A phenylalanine on one helix of the target lies in the middle of the binding site, with nonpolar side chains on one side of it and acidic ones on the other. The target is an archaeal ArnR1-like winged helix-turn-helix domain-containing protein, and the binder is a nanobody. All structures and binding outcomes here come from computation rather than experiment.

Target sequence: MKARRVERRSQIKIIADILDAIVKVGDARVTYILTAANLSYDRLQRYLNLLLRQGLILERVENDVKIYSITKKGLDFLREFKRIEEFAKAFGIPV

Starting nanobody: QLQLVESGGGLVQAGGSLRLSCTASGSTILMGWFRQGPGKEREFVAYILVRFGLTYYADSVKGRFTISRDNAKNTLYLQMNSLKSEDTAVYYCAAIPRTNVKTLVWGKGTRVTVSS

Folding the sequences together gives this model.
């Protein structure tokens, strides 16, 4: 039985959604990001690792709970993504 | 105006590898590759967000092609491995200039032929 295809977000859009979620609360726990960015736990962990490596977010531990915050580089990414999003789609560039 | 110059196309046997280059004359926010095979419409291949190094690939090339960039040379690369006959196309470099996000600038293209 095939489910009807749902439009999949690009990797770049998923990153933007994760960063937007973190910005909205300032310091975010994984459970909040899961819901806000609509991701499975395994997929979110892979993206969080990527974002840490790229310097877009920071991780700290408080009371054995991981907390994520956005960096200046992460905010710059969101600004640039929003500048190009509408026109990139018109060019046939998945965003 | 931003100019894009591709090179590196050629004839290669199936299963082989080839590396394409594209040098930009100015600052870009996004650079990428499209291709047009014989009798086909132009299709997206891959892009890189220049400042952040984040990449995205079409499903048809994922795992076989790698996009990268040398910031000092303002040069975009496409490493193409495990080439198939269906990869035969003219490959076009494309970019969104930092100064005008409403435009997509195209190179003249470089031909890749994959023989069986």
């Amino acid at each position: 039985m095939k489910a009807r295809r749902v439009e999949r977000r690009s990797q770049i859009k998923i990153i933007a959604d994760i960063l937007d979620a973190i910005v909205k609360v300032g310091d975010a726990r994984v459970t909040y990001i899961l819901t806000a960015a609509n991701l499975s736990y395994d997929r979110l962990q892979r993206y969080l690792n990527l974002l840490l490596r790229q310097g877009l977010i920071l991780e700290r531990v408080e009371n054995d709970v991981k907390i994520y915050s956005i960096t200046k580089k992460g905010l710059d990414f969101l600004r640039e993504f929003k500048r190009i999003e509408e026109f990139a789609k018109a060019f046939g560039i998945p965003v | 105006q931003l100019q894009l110059v591709e090179s590196g196309g050629g004839l290669v046997q199936a299963g082989g590898s080839l590396r394409l280059s594209c040098t930009a004359s100015g600052s870009t926010i996004l650079m990428g590759w499209f291709r047009q095979g014989p009798g086909k419409e132009r299709e997206f291949v891959a892009y890189i967000l220049v400042r952040f190094g984040l990449t995205y690939y079409a499903d048809s090339v994922k795992g076989r092609f790698t996009i990268s960039r040398d910031n000092a040379k303002n040069t975009l690369y496409l490493q193409m491995n495990s080439l198939k006959s269906e990869d035969t196309a003219v490959y076009y470099c494309a970019a969104i200039p930092r100064t005008n996000v409403k435009t997509l600038v195209w190179g003249k293209g470089t031909r890749v032929t994959v023989s069986s």

Residues are numbered sequentially along each chain, not by an antibody scheme, and the central phenylalanine is target Phe77. Each round is compared with the reference, the best design so far, beginning with the starting nanobody.

## Round 1: L104K

Leu104, late in the binder's CDR3 loop, rests against target Phe91. Lysine in its place is predicted to diminish binding sharply. It still touches Phe91, but binder Tyr47 loses its hold on target Pro94. A charge beside an aromatic surface probably costs hydration without finding an acidic partner. The change is dropped.

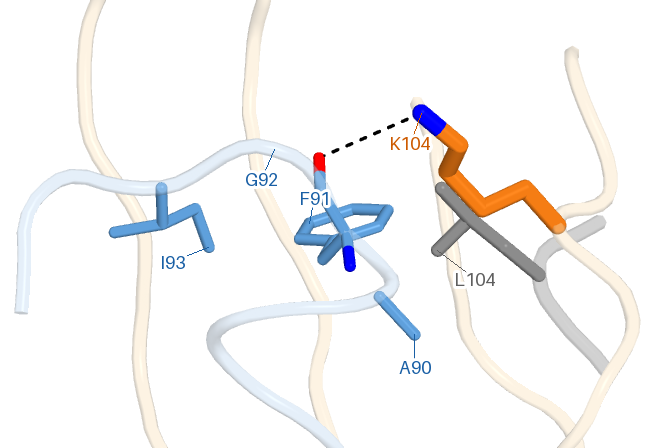
L104K near target Ala90, Phe91 and Ile93, with the old side chain in gray, the new one in orange and target residues in blue. Only one of the repeated predictions is pictured each time, with dashes for its possible hydrogen bonds; a bond that most other predictions lack is treated as absent in the text.

## Round 2: I29K

In CDR1, binder Ile29 lies against target Glu80 and Ile84. The lysine variant comes out far behind in the prediction. Lys29 forms a salt bridge with Glu80, but the Ile84 contact goes, as does binder Arg98's own bridge to Glu80. The change seems to trade one ion pair for another while giving up nonpolar packing, and Ile29 stays.

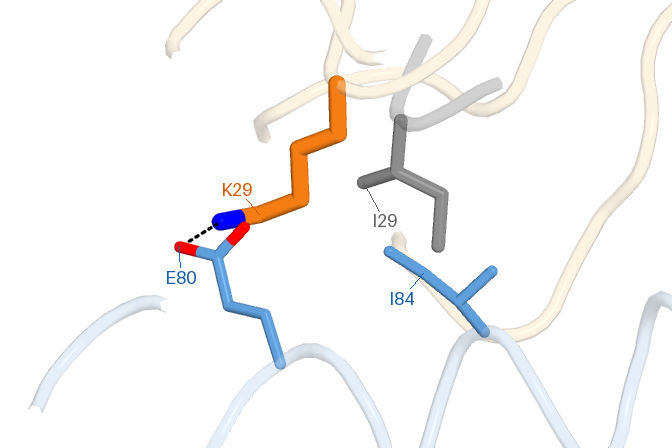
I29K with target Glu80 and Ile84.

## Round 3: L54F

Binder Leu54, in CDR2, touches target Ile12, Ile15 and Phe77. Phenylalanine here is predicted to improve binding. The ring keeps those partners and also reaches target Leu50, Gln54 and Leu56, suggesting that it fills a largely nonpolar pocket that leucine only partly occupies. The L54F design becomes the reference.

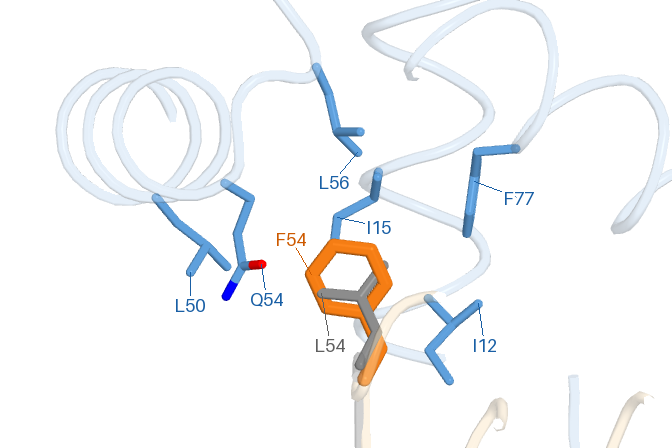
L54F among target Ile12, Ile15, Leu50, Gln54, Leu56 and Phe77.

## Round 4: Y47Q

At the start of CDR2, binder Tyr47 contacts target Ile12, Ile93 and Pro94, and hydrogen-bonds to the Pro94 backbone. With glutamine, the design is predicted to bind much more weakly, so it is set aside. The hydrogen bond survives, but the packing does not. The tyrosine's value therefore appears to lie mainly in its ring.

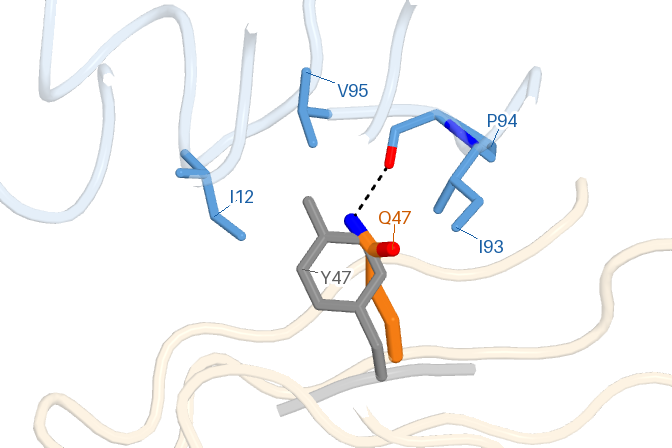
Y47Q with target Ile12, Ile93, Pro94 and Val95.

## Round 5: L30W

Binder Leu30, in CDR1, meets target Ile93. Tryptophan leaves predicted binding about the same. The larger side chain adds target Ile84, while binder Tyr47 lets go of target Pro94 and binder Ile96 leaves target Phe91. Gains and losses may simply cancel, and the reference keeps leucine.

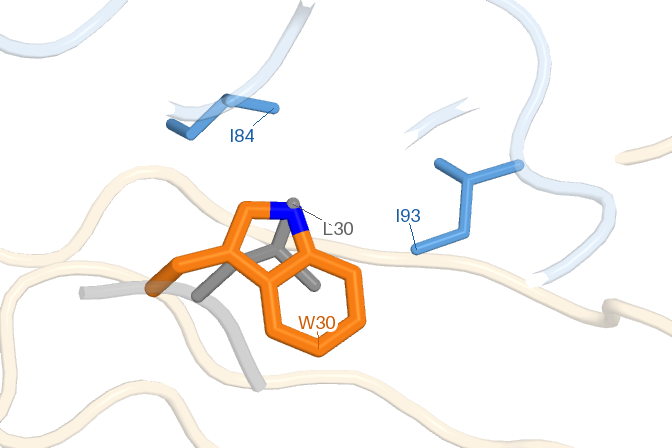
L30W beside target Ile84 and Ile93.

## Round 6: T99D

Thr99, in the binder's CDR3, has no lasting contact with the target. Aspartate makes no appreciable difference to the prediction and is not carried forward. It finds no partner either, so the new charge probably stays in water.

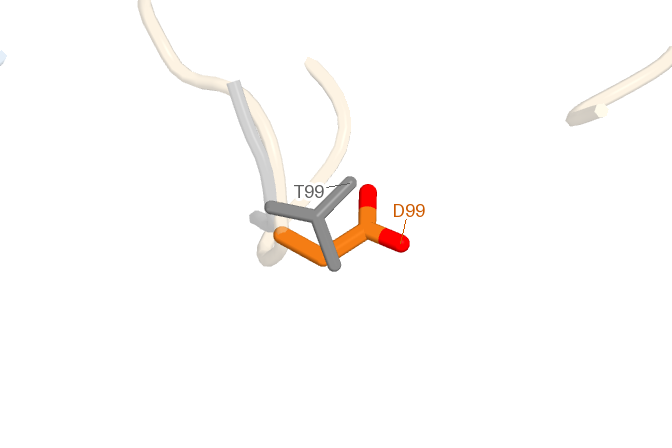
T99D, with no target residue near enough to draw.

## Round 7: K102Y

Binder Lys102, also in CDR3, leans on target Phe87. Swapping it for tyrosine is expected to hurt. The new ring only grazes target Arg83 and does not take over the Phe87 contact, and binder Leu30, Tyr47 and Phe52 lose contacts too. A flexible lysine chain may lie along Phe87 in a way the rigid ring cannot. Lys102 remains.

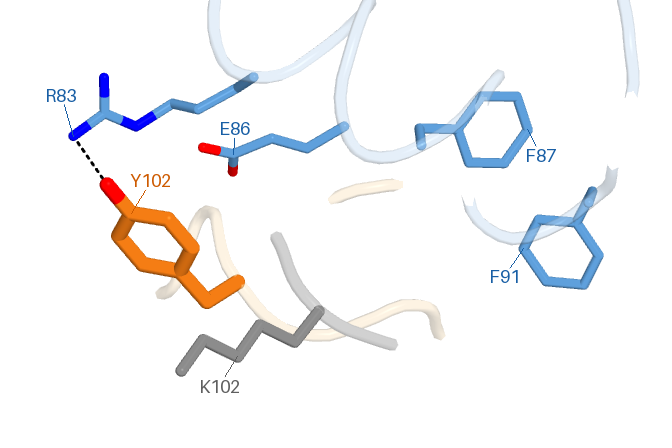
K102Y near target Arg83, Glu86, Phe87 and Phe91.

## Round 8: L49F+L104A

In the reference, binder Leu49 in CDR2 touches target Ile12, and Leu104 touches target Phe91 and Ile93. Together, the changes are predicted to boost binding, and both enter the reference.

Phe49 spans target Ile12, Phe77, Glu80, Phe81 and Ile84, while Ala104 sits against target Phe87. Nearby packing rearranges, with binder Leu30 moving from target Ile93 to Ile84 and binder Phe34 gaining Phe87. Better filling of the space beside Phe77 is a plausible cause, but the small alanine may also let CDR3 settle differently, and this round cannot separate the two.

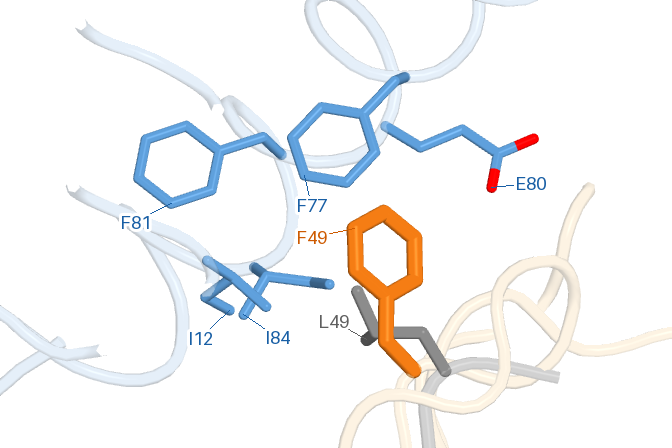
L49F among target Ile12, Phe77, Glu80, Phe81 and Ile84.

## Round 9: F54L

Binder Phe54 now contacts target Gln11, Ile12, Ile15, Leu50, Gln54 and Phe77. Going back to leucine is predicted to impair binding. Only Ile12, Ile15 and Phe77 remain within reach. This agrees with round 3 and suggests that the ring's extra reach still matters with Phe49 nearby. Phe54 is retained.

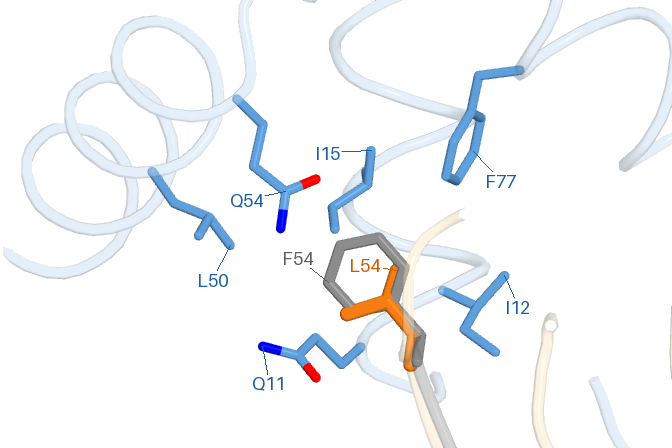
F54L with target Gln11, Ile12, Ile15, Leu50, Gln54 and Phe77.

## Round 10: F52S

Phe52, in the binder's CDR2, nestles against target Leu56, Lys73 and Phe77, with a backbone hydrogen bond to target Gln54. Serine falls far behind in the prediction and is discarded. The binder shifts on the target: Ser52 touches Asp76 and Phe77 and hydrogen-bonds to Glu80, while binder Arg51 loses its salt bridge to Asp76. The ring likely anchors the loop in a way the new polar contacts cannot replace.

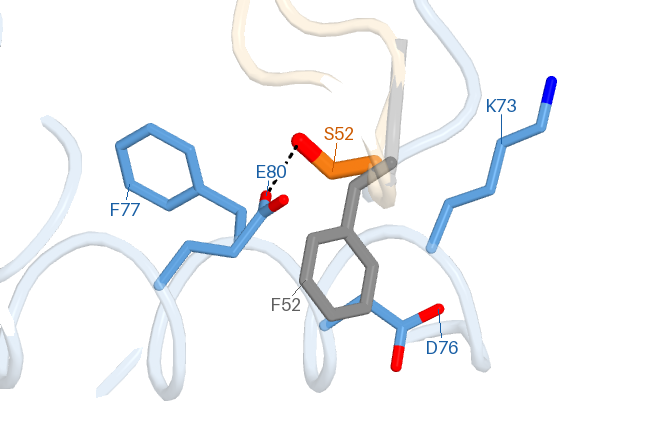
F52S, with the old binder overlaid on the new pose, near target Lys73, Asp76, Phe77 and Glu80.

## Round 11: F49Q+P97D

Binder Phe49 sits among target Ile12, Phe77, Glu80, Phe81 and Ile84, and Pro97 in CDR3 makes a backbone hydrogen bond to target Arg83. This pair is expected to hurt considerably, and neither change is kept. Gln49 holds only Phe77 and Ile84, Asp97 has no stable contact, and binder Thr99 loses its backbone bond to Arg83. Lost aromatic packing, a loop loosened without its proline, or both could be responsible.

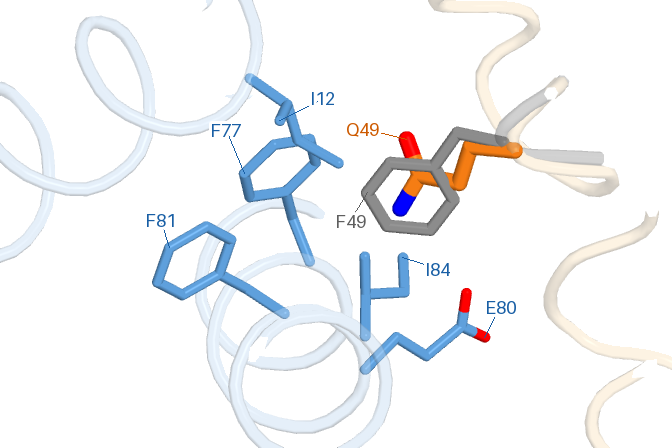
F49Q with target Ile12, Phe77, Glu80, Phe81 and Ile84.

## Round 12: F49L+V101P

Binder Phe49 starts from the same pocket, and Val101 in CDR3 has a backbone hydrogen bond to target Arg83. The variant is predicted to bind far more weakly, leaving the reference as it is. Leu49 lacks the contacts with target Glu80 and Phe81, and Pro101 touches Arg83 without the hydrogen bond. Proline restricts the backbone and may distort the loop, though the smaller side chain at 49 could share the blame.

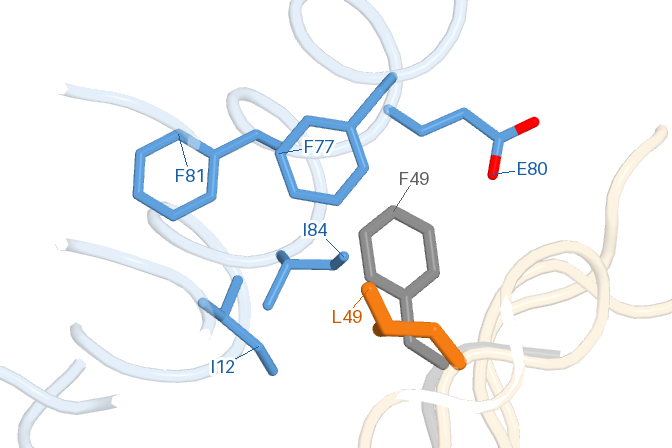
F49L beside target Ile12, Phe77, Glu80, Phe81 and Ile84.

## Round 13: F49W

Here binder Phe49, in its pocket around target Phe77 and Phe81, changes alone. Tryptophan comes out behind in the prediction, so phenylalanine stays. Trp49 keeps all the same partners and adds a hydrogen bond to target Glu80, so the contacts do not explain the result. The bulkier ring may fit only with some strain.

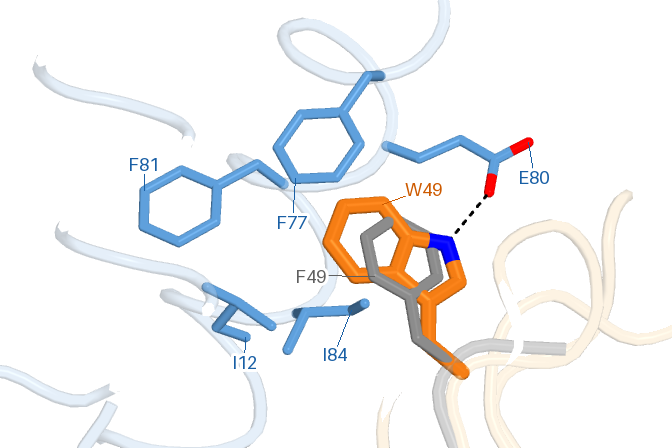
F49W among target Ile12, Phe77, Glu80, Phe81 and Ile84.

## Round 14: T99G

In the current reference, binder Thr99 makes a backbone hydrogen bond to target Arg83. Glycine is predicted to bind about equally well and is not adopted. The bond persists without a side chain. Taken with the aspartate in round 6, this suggests that the side chain at 99 contributes little.

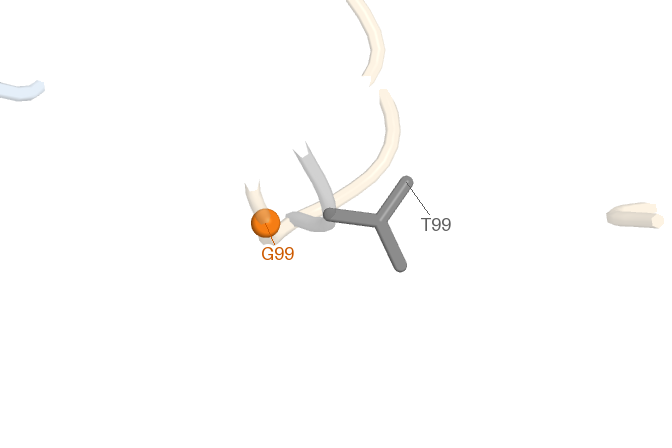
T99G, with no target residue close enough to be shown.

## Round 15: I96D

Binder Ile96, early in CDR3, lies across target Arg83, Ile84 and Phe87. Aspartate is predicted to diminish binding greatly. It forms a salt bridge with Arg83 and still meets Phe87, but loses Ile84. The ion pair probably cannot repay the cost of placing a carboxylate on this nonpolar patch. The reference keeps Ile96.

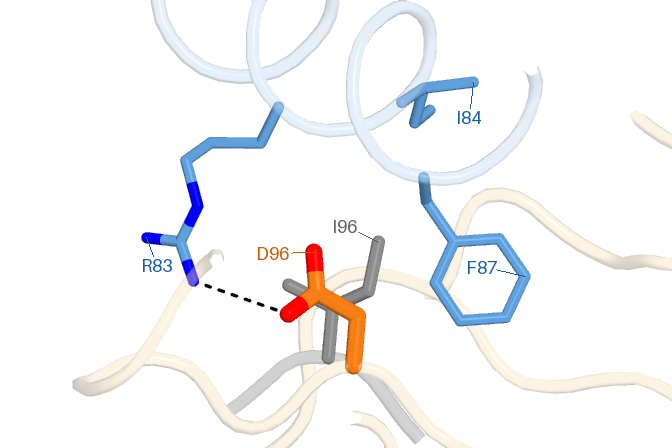
I96D with target Arg83, Ile84 and Phe87.

## Round 16: L30W

Binder Leu30 now touches target Ile84, a different setting from round 5. The prediction for tryptophan is again level with the reference, and leucine stays. Trp30 adds target Phe87 and Ile93, while binder Ile29 loses Ile84. The position seems to have room for a larger nonpolar group without profiting from it.

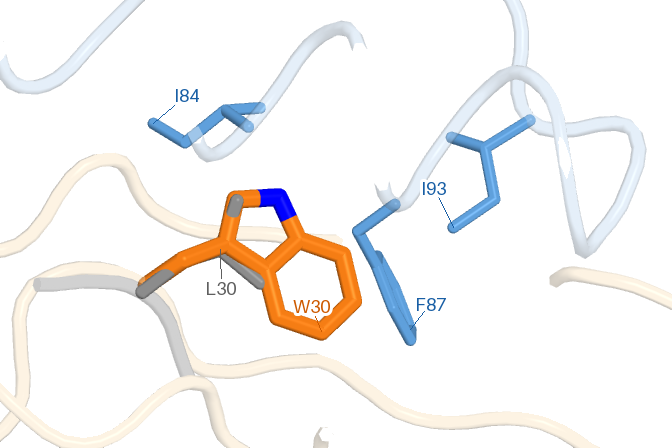
L30W near target Ile84, Phe87 and Ile93.

## Round 17: T103I

Thr103, in the binder's CDR3, makes no consistent contact with the target. With isoleucine, the design is predicted to bind more tightly and becomes the reference. Ile103 lies against target Phe87 and Phe91. Binder Leu30 and Ala94 also gain Phe87, and binder Phe34 gains Phe91.

Isoleucine keeps threonine's branched shape but is larger and lacks the hydroxyl, which likely helps close a nonpolar cluster around the target's rings. That apparently outweighs losing the salt bridge from binder Arg51 to target Glu80 and the backbone bond from binder Thr99 to target Arg83.

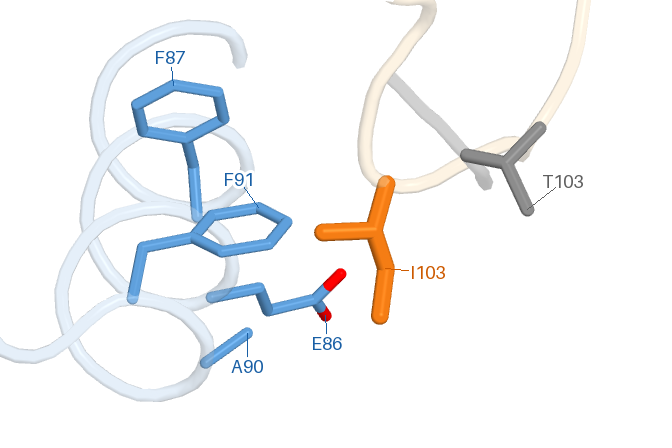
T103I with target Glu86, Phe87, Ala90 and Phe91.

## Round 18: I29H

Binder Ile29 now contacts target Glu80, Arg83 and Ile84. Histidine is predicted to impair binding severely and is dropped. It hydrogen-bonds to Glu80 and keeps Ile84 but loses Arg83, and binder Leu30, Phe34 and Ala94 all come away from target Phe87. As with lysine, a polar link to Glu80 seems a poor substitute for the packing that isoleucine supports.

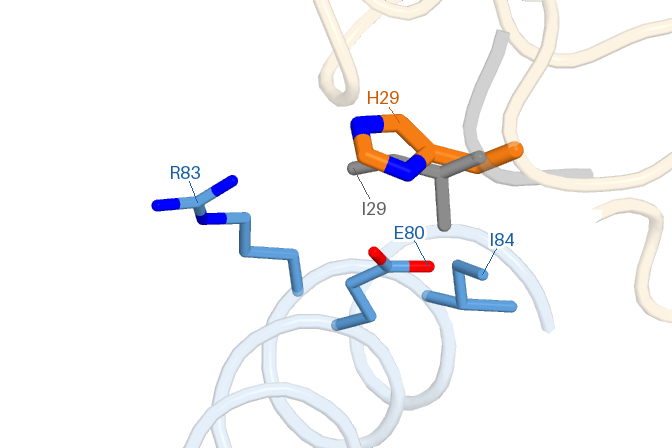
I29H beside target Glu80, Arg83 and Ile84.

## Round 19: Y47V+F49L

Binder Tyr47 touches target Ile12, and Phe49 touches target Ile12, Phe77, Glu80 and Ile84. The combination comes out far behind in the prediction and is not kept. Val47 makes no lasting contact, and Leu49 retains only Phe77 and Ile84. Neither now reaches Ile12, so removing both rings probably leaves a gap there, although each change's share is unknown.

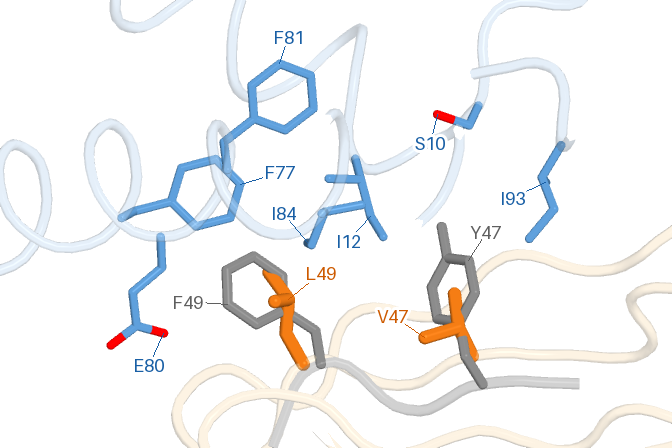
Y47V+F49L with target residues including Ile12, Phe77, Glu80, Phe81 and Ile84.

## The resulting design

The best design is the reference from round 17, which carries L49F+L54F+T103I+L104A. It is predicted to bind far more tightly than the starting nanobody, and its interface is modelled with confidence.

Final sequence: QLQLVESGGGLVQAGGSLRLSCTASGSTILMGWFRQGPGKEREFVAYIFVRFGFTYYADSVKGRFTISRDNAKNTLYLQMNSLKSEDTAVYYCAAIPRTNVKIAVWGKGTRVTVSS

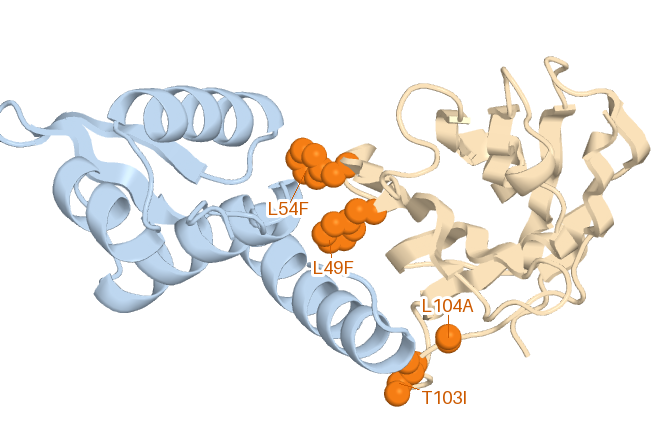
The whole final complex, with the target in pale blue, the binder in pale orange and the side chains that differ from the start as orange spheres.

## What this target wants from a binder

The predictions favor close nonpolar packing on two target patches. Around target Phe77 and Ile12, they favor aromatic rings from CDR2: tyrosine at binder position 47 and phenylalanine at 49, 52 and 54. Phe54 has the clearest support, coming out ahead of leucine in two backgrounds. Phe49 is preferred to tryptophan, while its advantage over smaller residues rests on paired changes.

Along target Ile84, Phe87 and Phe91, the predictions favor isoleucine at binder positions 29, 96 and 103, with an uncharged residue such as alanine at 104. Polar contacts border these patches in the final model. Binder Arg51 pairs with target Asp76, binder Arg98 pairs with target Glu80, and the CDR3 backbone hydrogen-bonds to target Arg83. Binder positions 30 and 99 tolerate the changes tried without a predicted gain, and lysine is preferred to tyrosine at 102.

The predictions argue against shrinking the CDR2 rings and, less certainly, against adding or removing proline in CDR3. They also disfavor charged or polar side chains at binder positions 29, 96 and 104, even where the exchange brings a new salt bridge or hydrogen bond.